A nanobody against the ribonuclease VapC, followed residue by residue

Our target was ribonuclease VapC from a Chloroflexota bacterium, possibly just one domain of it. VapC proteins are best known as the toxin halves of bacterial toxin-antitoxin pairs.

Target sequence: MSDDIYFIDANVIMYAVGAAHPLKAPCAQIMADIGDQQIRSVTSVEVLQEILHRFSALKRRHDAITIVQRLAFLVDEVLPITPADMKRALTVHQQFDELMVRDSLHAATMLNHGLTRIVTADAHFDGLPGIVRIDPRHWQAHRTGMSAPA

The binder was a nanobody of 124 residues, numbered here simply by position along the chain.

Starting design: QVQLQESGGGLVQAGDSLRLSCAASGRTFSLRAAGWFRQAPGKEREFVAGIILINDRTHYADFVKGRFTISRDNVKNTVYLQMNSLKPEDTAVYYCAAADSVFELLFLEDGLYWGQGTQVTVSS

Modelled complex:
């Protein structure tokens, strides 16, 4: 029953709907919790673009369109990407050499909207100031613990 | 342990309307989503419309283009599909489906409860 808001990275939906993988079940549970309104969820147009791109590159254009539409319907909010987000992303990218371009944009968008929690399999978000990564493998423990993260 | 029974199908002319009904019985308290799918001869079953039972939010396939409306009556445990401006390409067996999870209905089509289907035929 937390008021916490979770930014949902593209890899969560990709694993949830993809082929067999150790992360499929944890990510499917995250998606189920989103759909059943157990958590407050946000994503961004950049996440939707990434999904559209990846499935289209796999020659699955119809699936790409459907998944994007349904993800946009399912989450509580889809954030725009603005010039201010890009400006901040350049600073984040300069300061943190380990972040890929898209990750820097996700972090910037989150920071500009006061979001601190990202659900992602991407460990590059670990140690990023102002951002707390929730690993899908630890999702259930995170939800039931209610205690402060270590 | 959920049973779904569709009704309301039939033969109509292009431009006509039909209203399909899906009555749910059994262990319905666990259901989180319901919807309609259709299957034309020689084609795969495809999503038509869905409704989230906690908040009545609805989602439609693109081919619906505002012609169909999904709704429900919580007292009767019944889901409806109002189909207006019917076209010959809407000819199919229409299936009611329900799920214990919204994710299953919208993304997986796995673990769903299914009705037996009702035929809709639209002649030109």
């Amino acid at each position: 029953m937390s008021d916490d808001i979770y930014f949902i990275d593209a890899n969560v939906i990709m694993y949830a709907v993809g082929a067999a993988h150790p992360l499929k079940a944890p990510c499917a549970q995250i998606m189920a919790d989103i759909g059943d309104q157990q958590i407050r969820s946000v994503t961004s147009v950049e996440v939707l673009q990434e999904i559209l791109h990846r499935f289209s590159a796999l020659k699955r254009r119809h699936d790409a369109i459907t998944i994007v539409q349904r993800l946009a319907f399912l989450v509580d909010e889809v954030l725009p990407i603005t010039p201010a987000d890009m400006k901040r992303a350049l600073t984040v990218h300069q300061q943190f050499d380990e972040l890929m371009v898209r990750d820097s944009l996700h972090a910037a968008t989150m920071l500009n909207h006061g979001l601190t929690r990202i659900v992602t399999a991407d460990a590059h978000f670990d140690g990023l100031p102002g951002i707390v990564r929730i690993d899908p493998r630890h999702w259930q423990a995170h939800r039931t613990g209610m205690s402060a993260p270590a | 342990q959920v049973q779904l029974q569709e009704s309301g199908g039939g033969l109509v002319q292009a431009g006509d309307s039909l209203r399909l009904s899906c009555a749910a019985s059994g262990r319905t308290f666990s259901l989180r989503a319901a919807g309609w799918f259709r299957q034309a001869p020689g084609k795969e079953r495809e999503f038509v419309a869905g409704i989230i039972l906690i908040n009545d939010r609805t989602h439609y396939a693109d081919f619906v283009k505002g012609r169909f409306t999904i709704s429900r009556d919580n007292v009767k445990n019944t889901v409806y599909l109002q189909m207006n401006s019917l076209k010959p390409e809407d000819t199919a067996v229409y299936y009611c489906a329900a799920a214990d999870s919204v994710f299953e209905l919208l993304f997986l089509e796995d673990g769903l409860y299914w009705g037996q289907g009702t035929q809709v035929t639209v002649s030109s």

The structures and the effects on binding were all computed, not measured, and could be mistaken.

In the starting model, the nanobody sat on a mostly helical surface of the target. Its third binding loop, CDR3, supplied much of the contact. Phe103 nestled against the target's Ala16, Val17, Ala28, Met31 and Ala32, while Phe107 lay against Ile13, Val17, Ile67 and Arg70. Val102 and Leu106 made hydrogen bonds through their own backbones, to Asp36 and Arg70 respectively. Val102 also met Gly35 and Leu74, and Leu106 met Phe73. From CDR2, Ile52, Arg57 and His59 gathered around the target's Phe73, with His59 reaching Gln69 and Arg70 too. Two framework residues helped: Asp62 hydrogen-bonded to Gln69, and Phe47 rested on Arg70. This was the first current lead.

The first variant was p.Thr58Ser/p.Phe107Glu, one mutation in CDR2 and one in CDR3. It ranked far worse than the current lead, which stayed in place. Thr58 had only grazed the target's Phe73, whereas Phe107 had broad contact. The model found no reliable placement for the variant, so its new contacts can't be read. A likely problem is the negative charge of Glu107 beside the greasy Ile13 and Val17, but the pair was not separated.

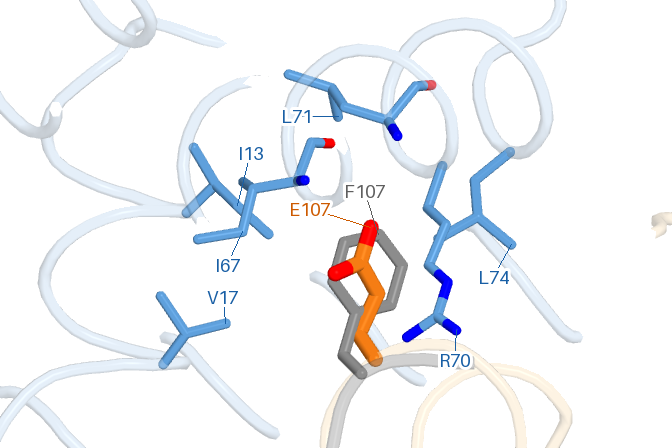
Close-up of p.Phe107Glu, with the old side chain in gray, the new one in orange and target residues including Ile13, Val17, Ile67 and Arg70 in blue. Dashes in these pictures mark polar contacts in a single prediction; the discussion ignores those that don't recur across predictions.

Next came p.Asn55Tyr/p.Phe107Ile, again pairing CDR2 with CDR3. The prediction was strongly damaging, and the current lead was kept. Tyr55 gained contact with the target's Gln37, which Asn55 had only brushed. Ile107 kept Arg70 and reached Leu74, but gave up Ile13, Val17 and Ile67. Nearby, Leu108 touched Val17 and Glu109 formed a salt bridge with Arg70. Perhaps the smaller, non-aromatic Ile107 filled the site less well, though Tyr55 may have contributed.

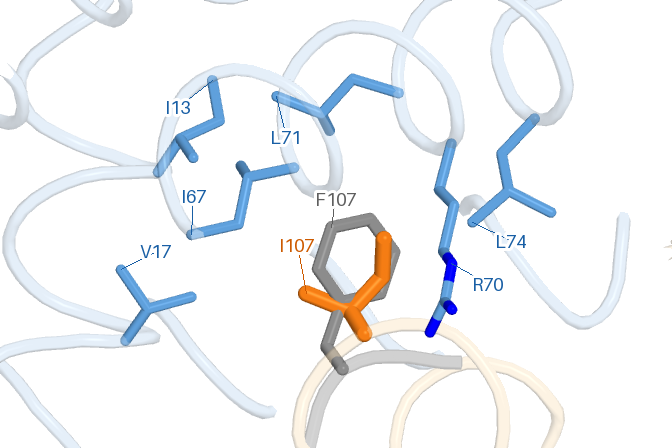
Close-up of p.Phe107Ile with target residues including Ile13, Val17, Ile67, Arg70 and Leu74.

The variant p.Arg57Ile/p.Thr58Val/p.His59Phe/p.Leu106Ile changed three neighbours in CDR2 and one residue in CDR3. It ranked far worse, so nothing was carried forward. Before the change, Arg57's side chain had hydrogen-bonded to the backbone of the target's Phe73, and His59 had covered Gln69, Arg70 and Phe73. The variant's own pose was too uncertain to interpret. Isoleucine cannot make Arg57's side-chain hydrogen bond, which may have hurt, but four mutations together leave the blame unassigned.

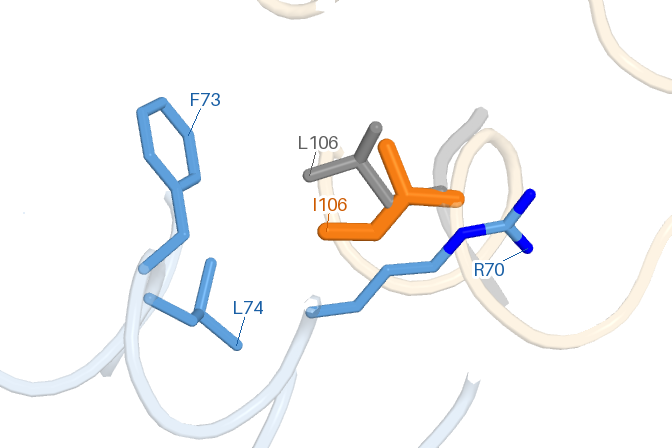
Close-up of p.Leu106Ile with the target's Arg70, Phe73 and Leu74.

Then p.Ile52Leu/p.Asp100Tyr/p.Leu106Ile/p.Phe107Glu was modelled, with Ile52 in CDR2 and the rest in CDR3. This too was predicted to be severely damaging, and the current lead stood. Ile52 and Leu106 had both rested on the target's Phe73, Asp100 had come close to Asp36, and Phe107 had held its broad patch. No dependable new arrangement emerged. Glu107 again placed a charge near greasy residues, a plausible contributor but not an isolated one.

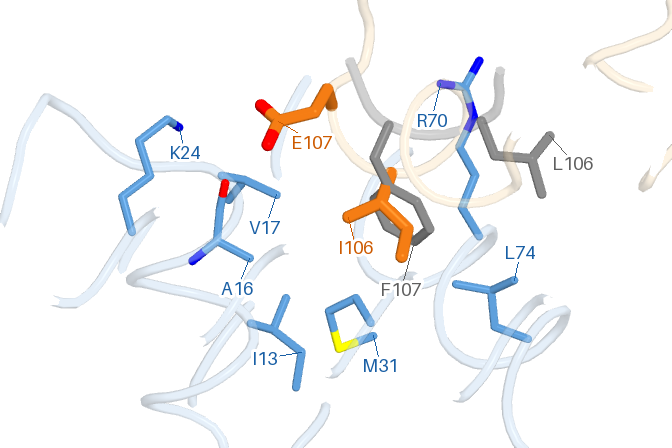
Close-up of p.Leu106Ile/p.Phe107Glu with target residues including Ile13, Val17, Met31, Arg70 and Leu74.

The variant p.Asn55Leu/p.Ser101Asn touched the edges of CDR2 and CDR3. It ranked worse than the current lead, and neither mutation was kept. Both new side chains actually made firmer contact: Leu55 with the target's Gln37, and Asn101 with Ala32. Phe103 also picked up Ile13. The contacts therefore don't account for the decline, and the two mutations can't be told apart.

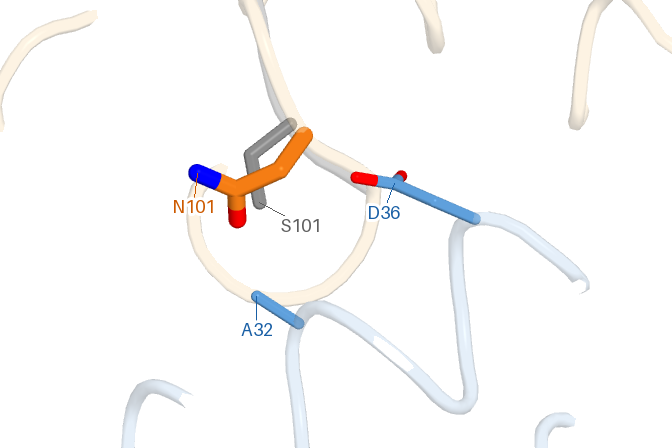
Close-up of p.Ser101Asn with the target's Ala32 and Asp36.

At the same CDR3 position, p.Ser101Arg was then modelled alone. It was predicted to be tolerated, ranking about level with the current lead, and was not adopted. Ser101 had made slight contact with the target's Ala32 and Asp36. Arg101 settled against Ala32, and Phe103 added Ile13. No salt bridge appeared in this model, which may be why the longer, charged side chain brought no clear benefit.

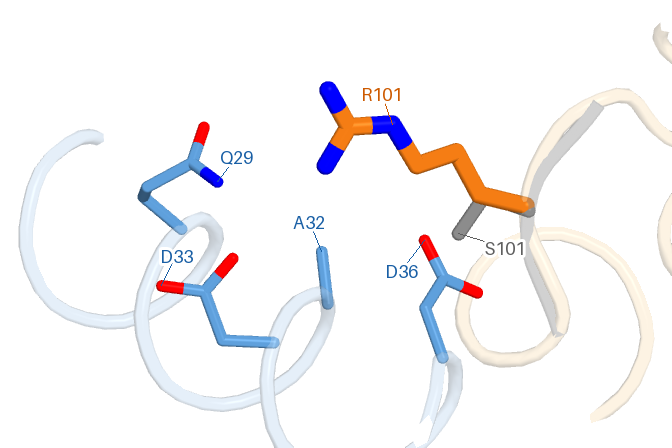
Close-up of p.Ser101Arg with the target's Gln29, Ala32, Asp33 and Asp36.

In CDR2, p.Thr58Ala was also modelled alone. It ranked better and became the current lead, so Ala58 was carried forward. Both the old threonine and the new alanine only skimmed the target's Phe73. Alanine is smaller and lacks the hydroxyl group, but the listed contacts hardly changed and don't explain the predicted gain.

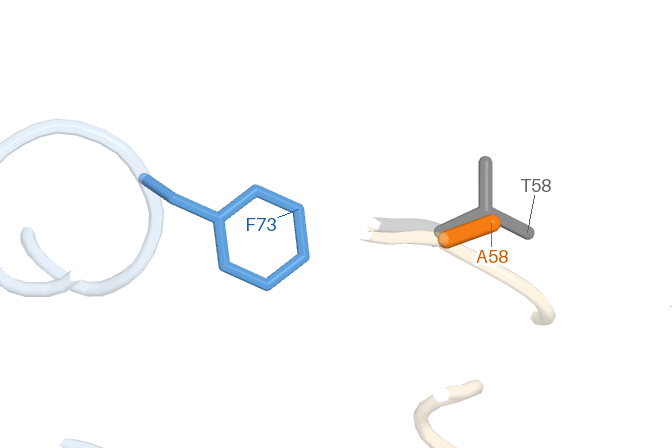
Close-up of p.Thr58Ala with the target's Phe73.

On that background, p.Phe103Leu/p.Leu106Ile altered two greasy CDR3 residues. The result ranked far worse, leaving the Ala58 design in front. Phe103 had covered five target residues; Leu103 made only light contact with Ala28 and Met31. Ile106 kept the backbone hydrogen bond to Arg70 and packed against Arg70, Phe73 and Leu74, while Glu109 gained contact with Arg70 and His59 lost it. The smaller side chain at 103 is the likelier weakness, but the pair wasn't split.

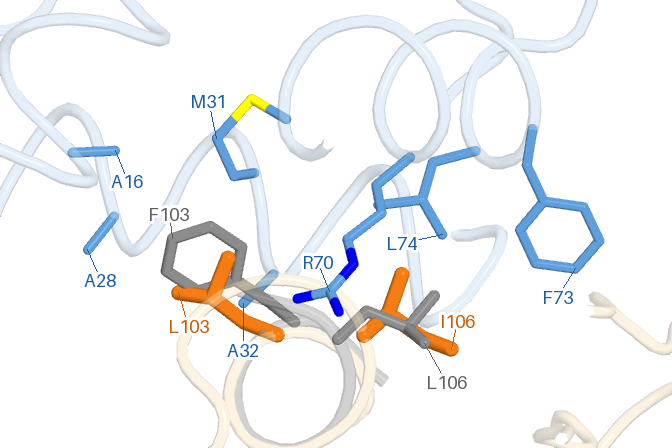
Close-up of p.Phe103Leu/p.Leu106Ile with target residues including Ala16, Ala28, Met31, Arg70 and Phe73.

The variant p.Ile52Val/p.Ile54Arg/p.Ser101Arg/p.Glu109Pro spread its mutations over CDR2 and CDR3. It was predicted to be advantageous, and all four joined Ala58 in the current lead. Val52 still met the target's Phe73, and Arg54, like Ile54, stayed at the margin of Gln37. Pro109 lost Glu109's faint touch on Arg70. Arg101 now packed against Ala32 and Asp36 and formed a salt bridge with Asp36, as did the nanobody's unchanged Arg32. Phe103 also reached Ile13, and Leu106 reached Arg70. Opposite charges pairing at Asp36 may have helped, though no single mutation can claim the gain.

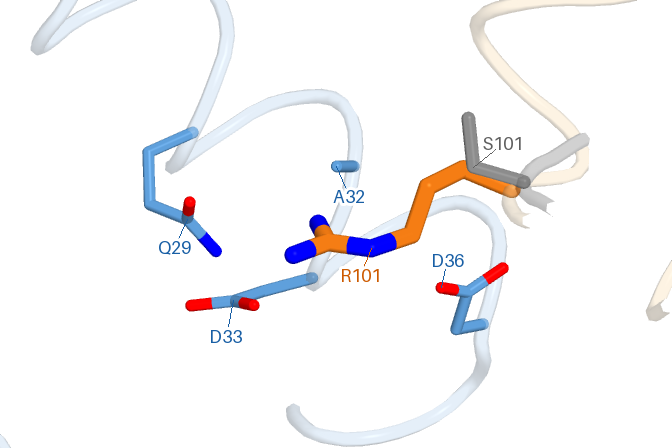
Close-up of p.Ser101Arg with the target's Gln29, Ala32, Asp33 and Asp36.

Next was p.Leu31Thr/p.Leu108Asn, in CDR1 and CDR3. It ranked better, so Thr31 and Asn108 were added to the current lead. None of these side chains, old or new, held steady contact with the target, and Phe103 even lost its contact with Ile13. The interface offers no explanation for the improvement, nor any way to divide it between the two more polar residues.

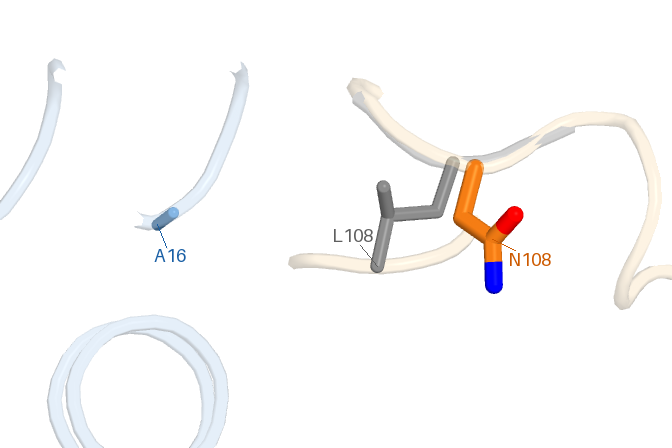
Close-up of p.Leu108Asn with the target's Ala16.

The variant p.Arg32Lys/p.His59Trp/p.Arg101Leu/p.Phe107Glu drew on all three binding loops. It was predicted to be highly damaging, and the current lead held. In that lead, Arg32 paired with the target's Asp36; Arg101 formed salt bridges with Asp33 and Asp36 and hydrogen-bonded to Ala32's backbone. Phe107 had also extended to Leu74. The variant itself gave no trustworthy pose. Leu101 could not replace arginine's charge, a probable cost, but the other three changes cloud the verdict.

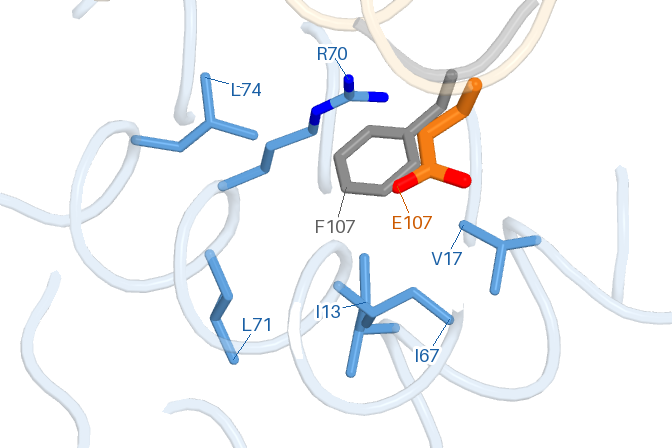
Close-up of p.Phe107Glu, the variant laid onto the earlier design's pose, with target residues including Ile13, Val17, Ile67 and Arg70.

In CDR3, p.Phe103Gln was modelled by itself. It ranked far worse and was not carried forward. Phe103 had packed against the target's Ala16, Val17, Ala28, Met31 and Ala32; with glutamine, the model no longer settled on a clear binding position. The likely reason is that a polar, non-aromatic side chain suits this greasy surface poorly.

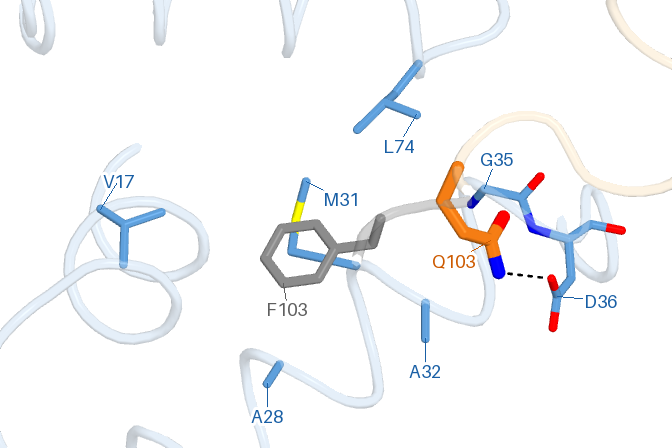
Close-up of p.Phe103Gln with target residues including Val17, Ala28, Met31, Ala32 and Leu74.

Another single CDR3 mutation was p.Phe107Leu. It was predicted to be strongly damaging, and Phe107 remained in the lead. Leu107 kept Val17, Ile67, Arg70 and Leu74 but lost Ile13. Elsewhere, Arg32's packing on Asp36, His59's on Gln69 and Arg101's hydrogen bond to Ala32 all disappeared. Asn55's new hydrogen bond to Gln37 and Phe103's contact with Leu74 evidently didn't compensate. Leucine is greasy too, so the loss suggests that the aromatic ring's size or shape matters here.

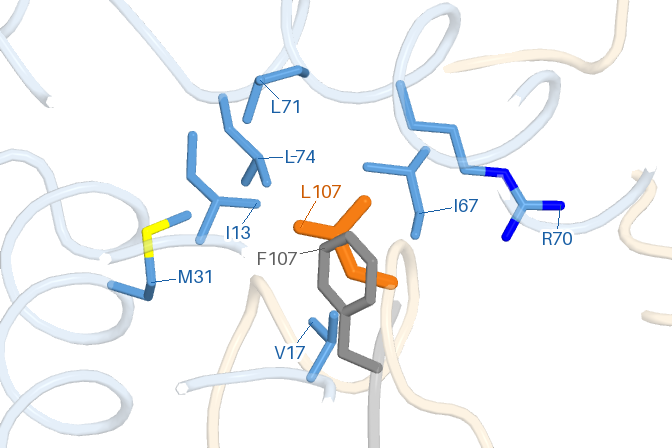
Close-up of p.Phe107Leu with target residues including Ile13, Val17, Ile67, Arg70 and Leu74.

The variant p.Arg101Asn/p.Leu106Thr altered two more CDR3 positions. It ranked far worse, and the current lead was unchanged. Arg101 had engaged the target's Ala32, Asp33 and Asp36, while Leu106 had packed against Arg70, Phe73 and Leu74. The modelled complex was too unsettled to show what replaced those contacts. Losing arginine's positive charge near two aspartates may have hurt, but Thr106 was changed alongside it.

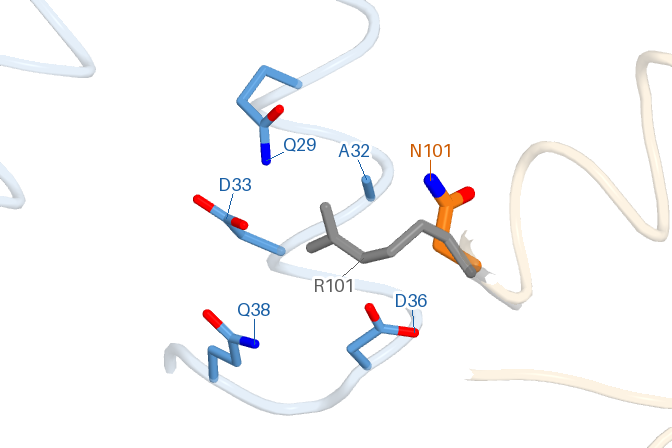
Close-up of p.Arg101Asn with target residues including Ala32, Asp33 and Asp36.

Then came p.Ala58Val/p.Arg101Thr/p.Val102Gly/p.Leu106Tyr, with one mutation in CDR2 and three in CDR3. The prediction was badly damaging, and none was retained. Ala58 had barely met the target's Phe73, but the three CDR3 residues had all made substantial contacts, including Val102's with Gly35 and Asp36. No firm pose was available for the variant. Thr101 lacks arginine's charge, one possible cause among several.

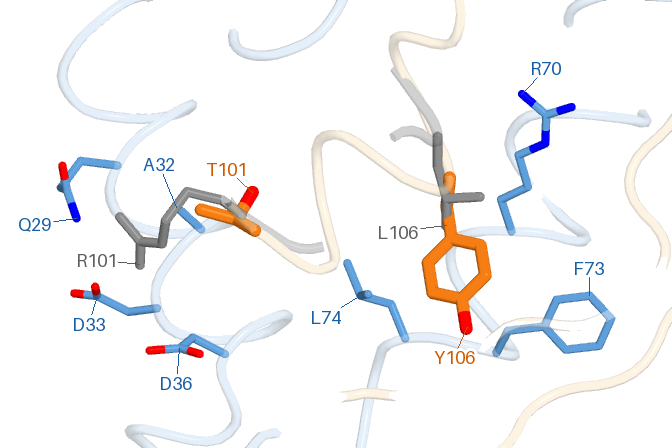
Close-up of p.Arg101Thr/p.Leu106Tyr with target residues including Ala32, Asp33, Asp36, Arg70 and Phe73.

Back at position 103, p.Phe103Tyr was modelled alone. It was predicted to be tolerated, about equal to the current lead, and phenylalanine was kept. Tyr103 still packed against the target's Ala28, Met31 and Ala32, and its side chain hydrogen-bonded to Ala16's backbone. Packing on Ala16 and Val17 was no longer seen. The retained aromatic ring, with that new hydrogen bond, may have offset the lost packing.

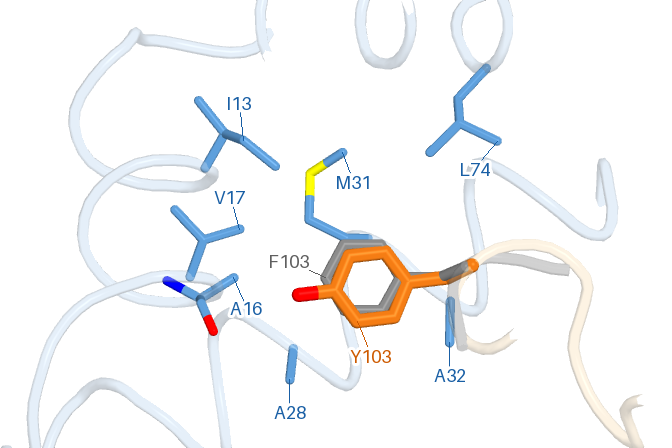
Close-up of p.Phe103Tyr with target residues including Ala16, Val17, Ala28, Met31 and Ala32.

The variant p.Ala58Ile/p.Phe107Leu joined a CDR2 mutation to one in CDR3. It ranked far worse, so the current lead kept both original residues. Ile58 still only skirted the target's Phe73. Leu107 again lost Ile13, while Arg32, Val52 and His59 lost packing on Asp36, Phe73 and Gln69. Arg57 gained Gln37 and Phe103 gained Leu74. Since Leu107 alone had also ranked far worse, it probably accounts for much of the damage; Ile58's share is unknown.

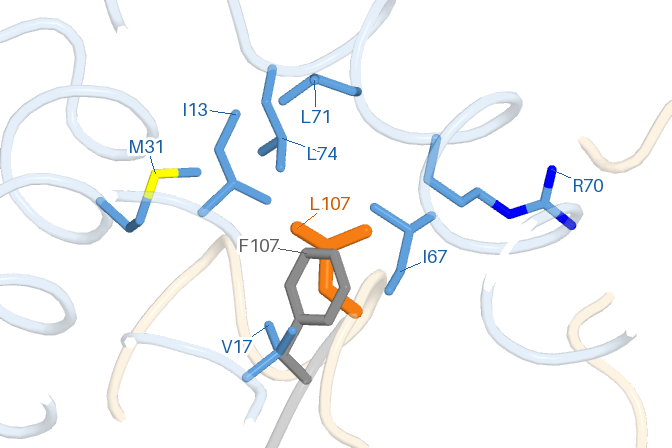
Close-up of p.Phe107Leu with target residues including Ile13, Val17, Ile67, Arg70 and Leu74.

The overall best was therefore the design reached with p.Leu31Thr/p.Leu108Asn. Relative to the start, it carried Thr31, Val52, Arg54, Ala58, Arg101, Asn108 and Pro109, and it was predicted to rank far better. Its modelled interface was confident, and Arg54 now hydrogen-bonded to the target's Gln37.

Final design: QVQLQESGGGLVQAGDSLRLSCAASGRTFSTRAAGWFRQAPGKEREFVAGIVLRNDRAHYADFVKGRFTISRDNVKNTVYLQMNSLKPEDTAVYYCAAADRVFELLFNPDGLYWGQGTQVTVSS

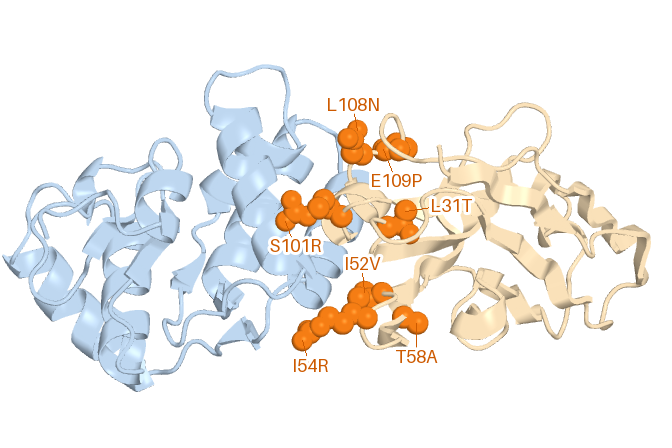
The whole final complex, with the target in pale blue, the binder in pale orange and the side chains that differ from the start as orange spheres.

So what does this target want from a binder? The predictions favor a large aromatic side chain at 107, against Ile13, Val17, Ile67, Arg70 and Leu74. Leucine alone was damaging there, and isoleucine and glutamate failed in combinations. At 103, they favor an aromatic: phenylalanine and tyrosine ranked alike, glutamine was damaging, and leucine failed alongside another change.

Near Asp33 and Asp36, arginine at 101 fits the charges. Alone it was merely tolerated, but it belonged to an advantageous combination, and the variants that later replaced it all fared far worse, always with other mutations. Arg32 is worth keeping on the same grounds, with the same doubt.

Around Phe73, the predictions favor small alanine at 58, and keeping Arg57, His59 and a greasy residue at 52. Val102 and Leu106 are also best left alone, since every variant that changed them ranked far worse, though neither was tested singly. Above all, avoid shrinking the aromatic at 107 or putting a polar, non-aromatic side chain at 103.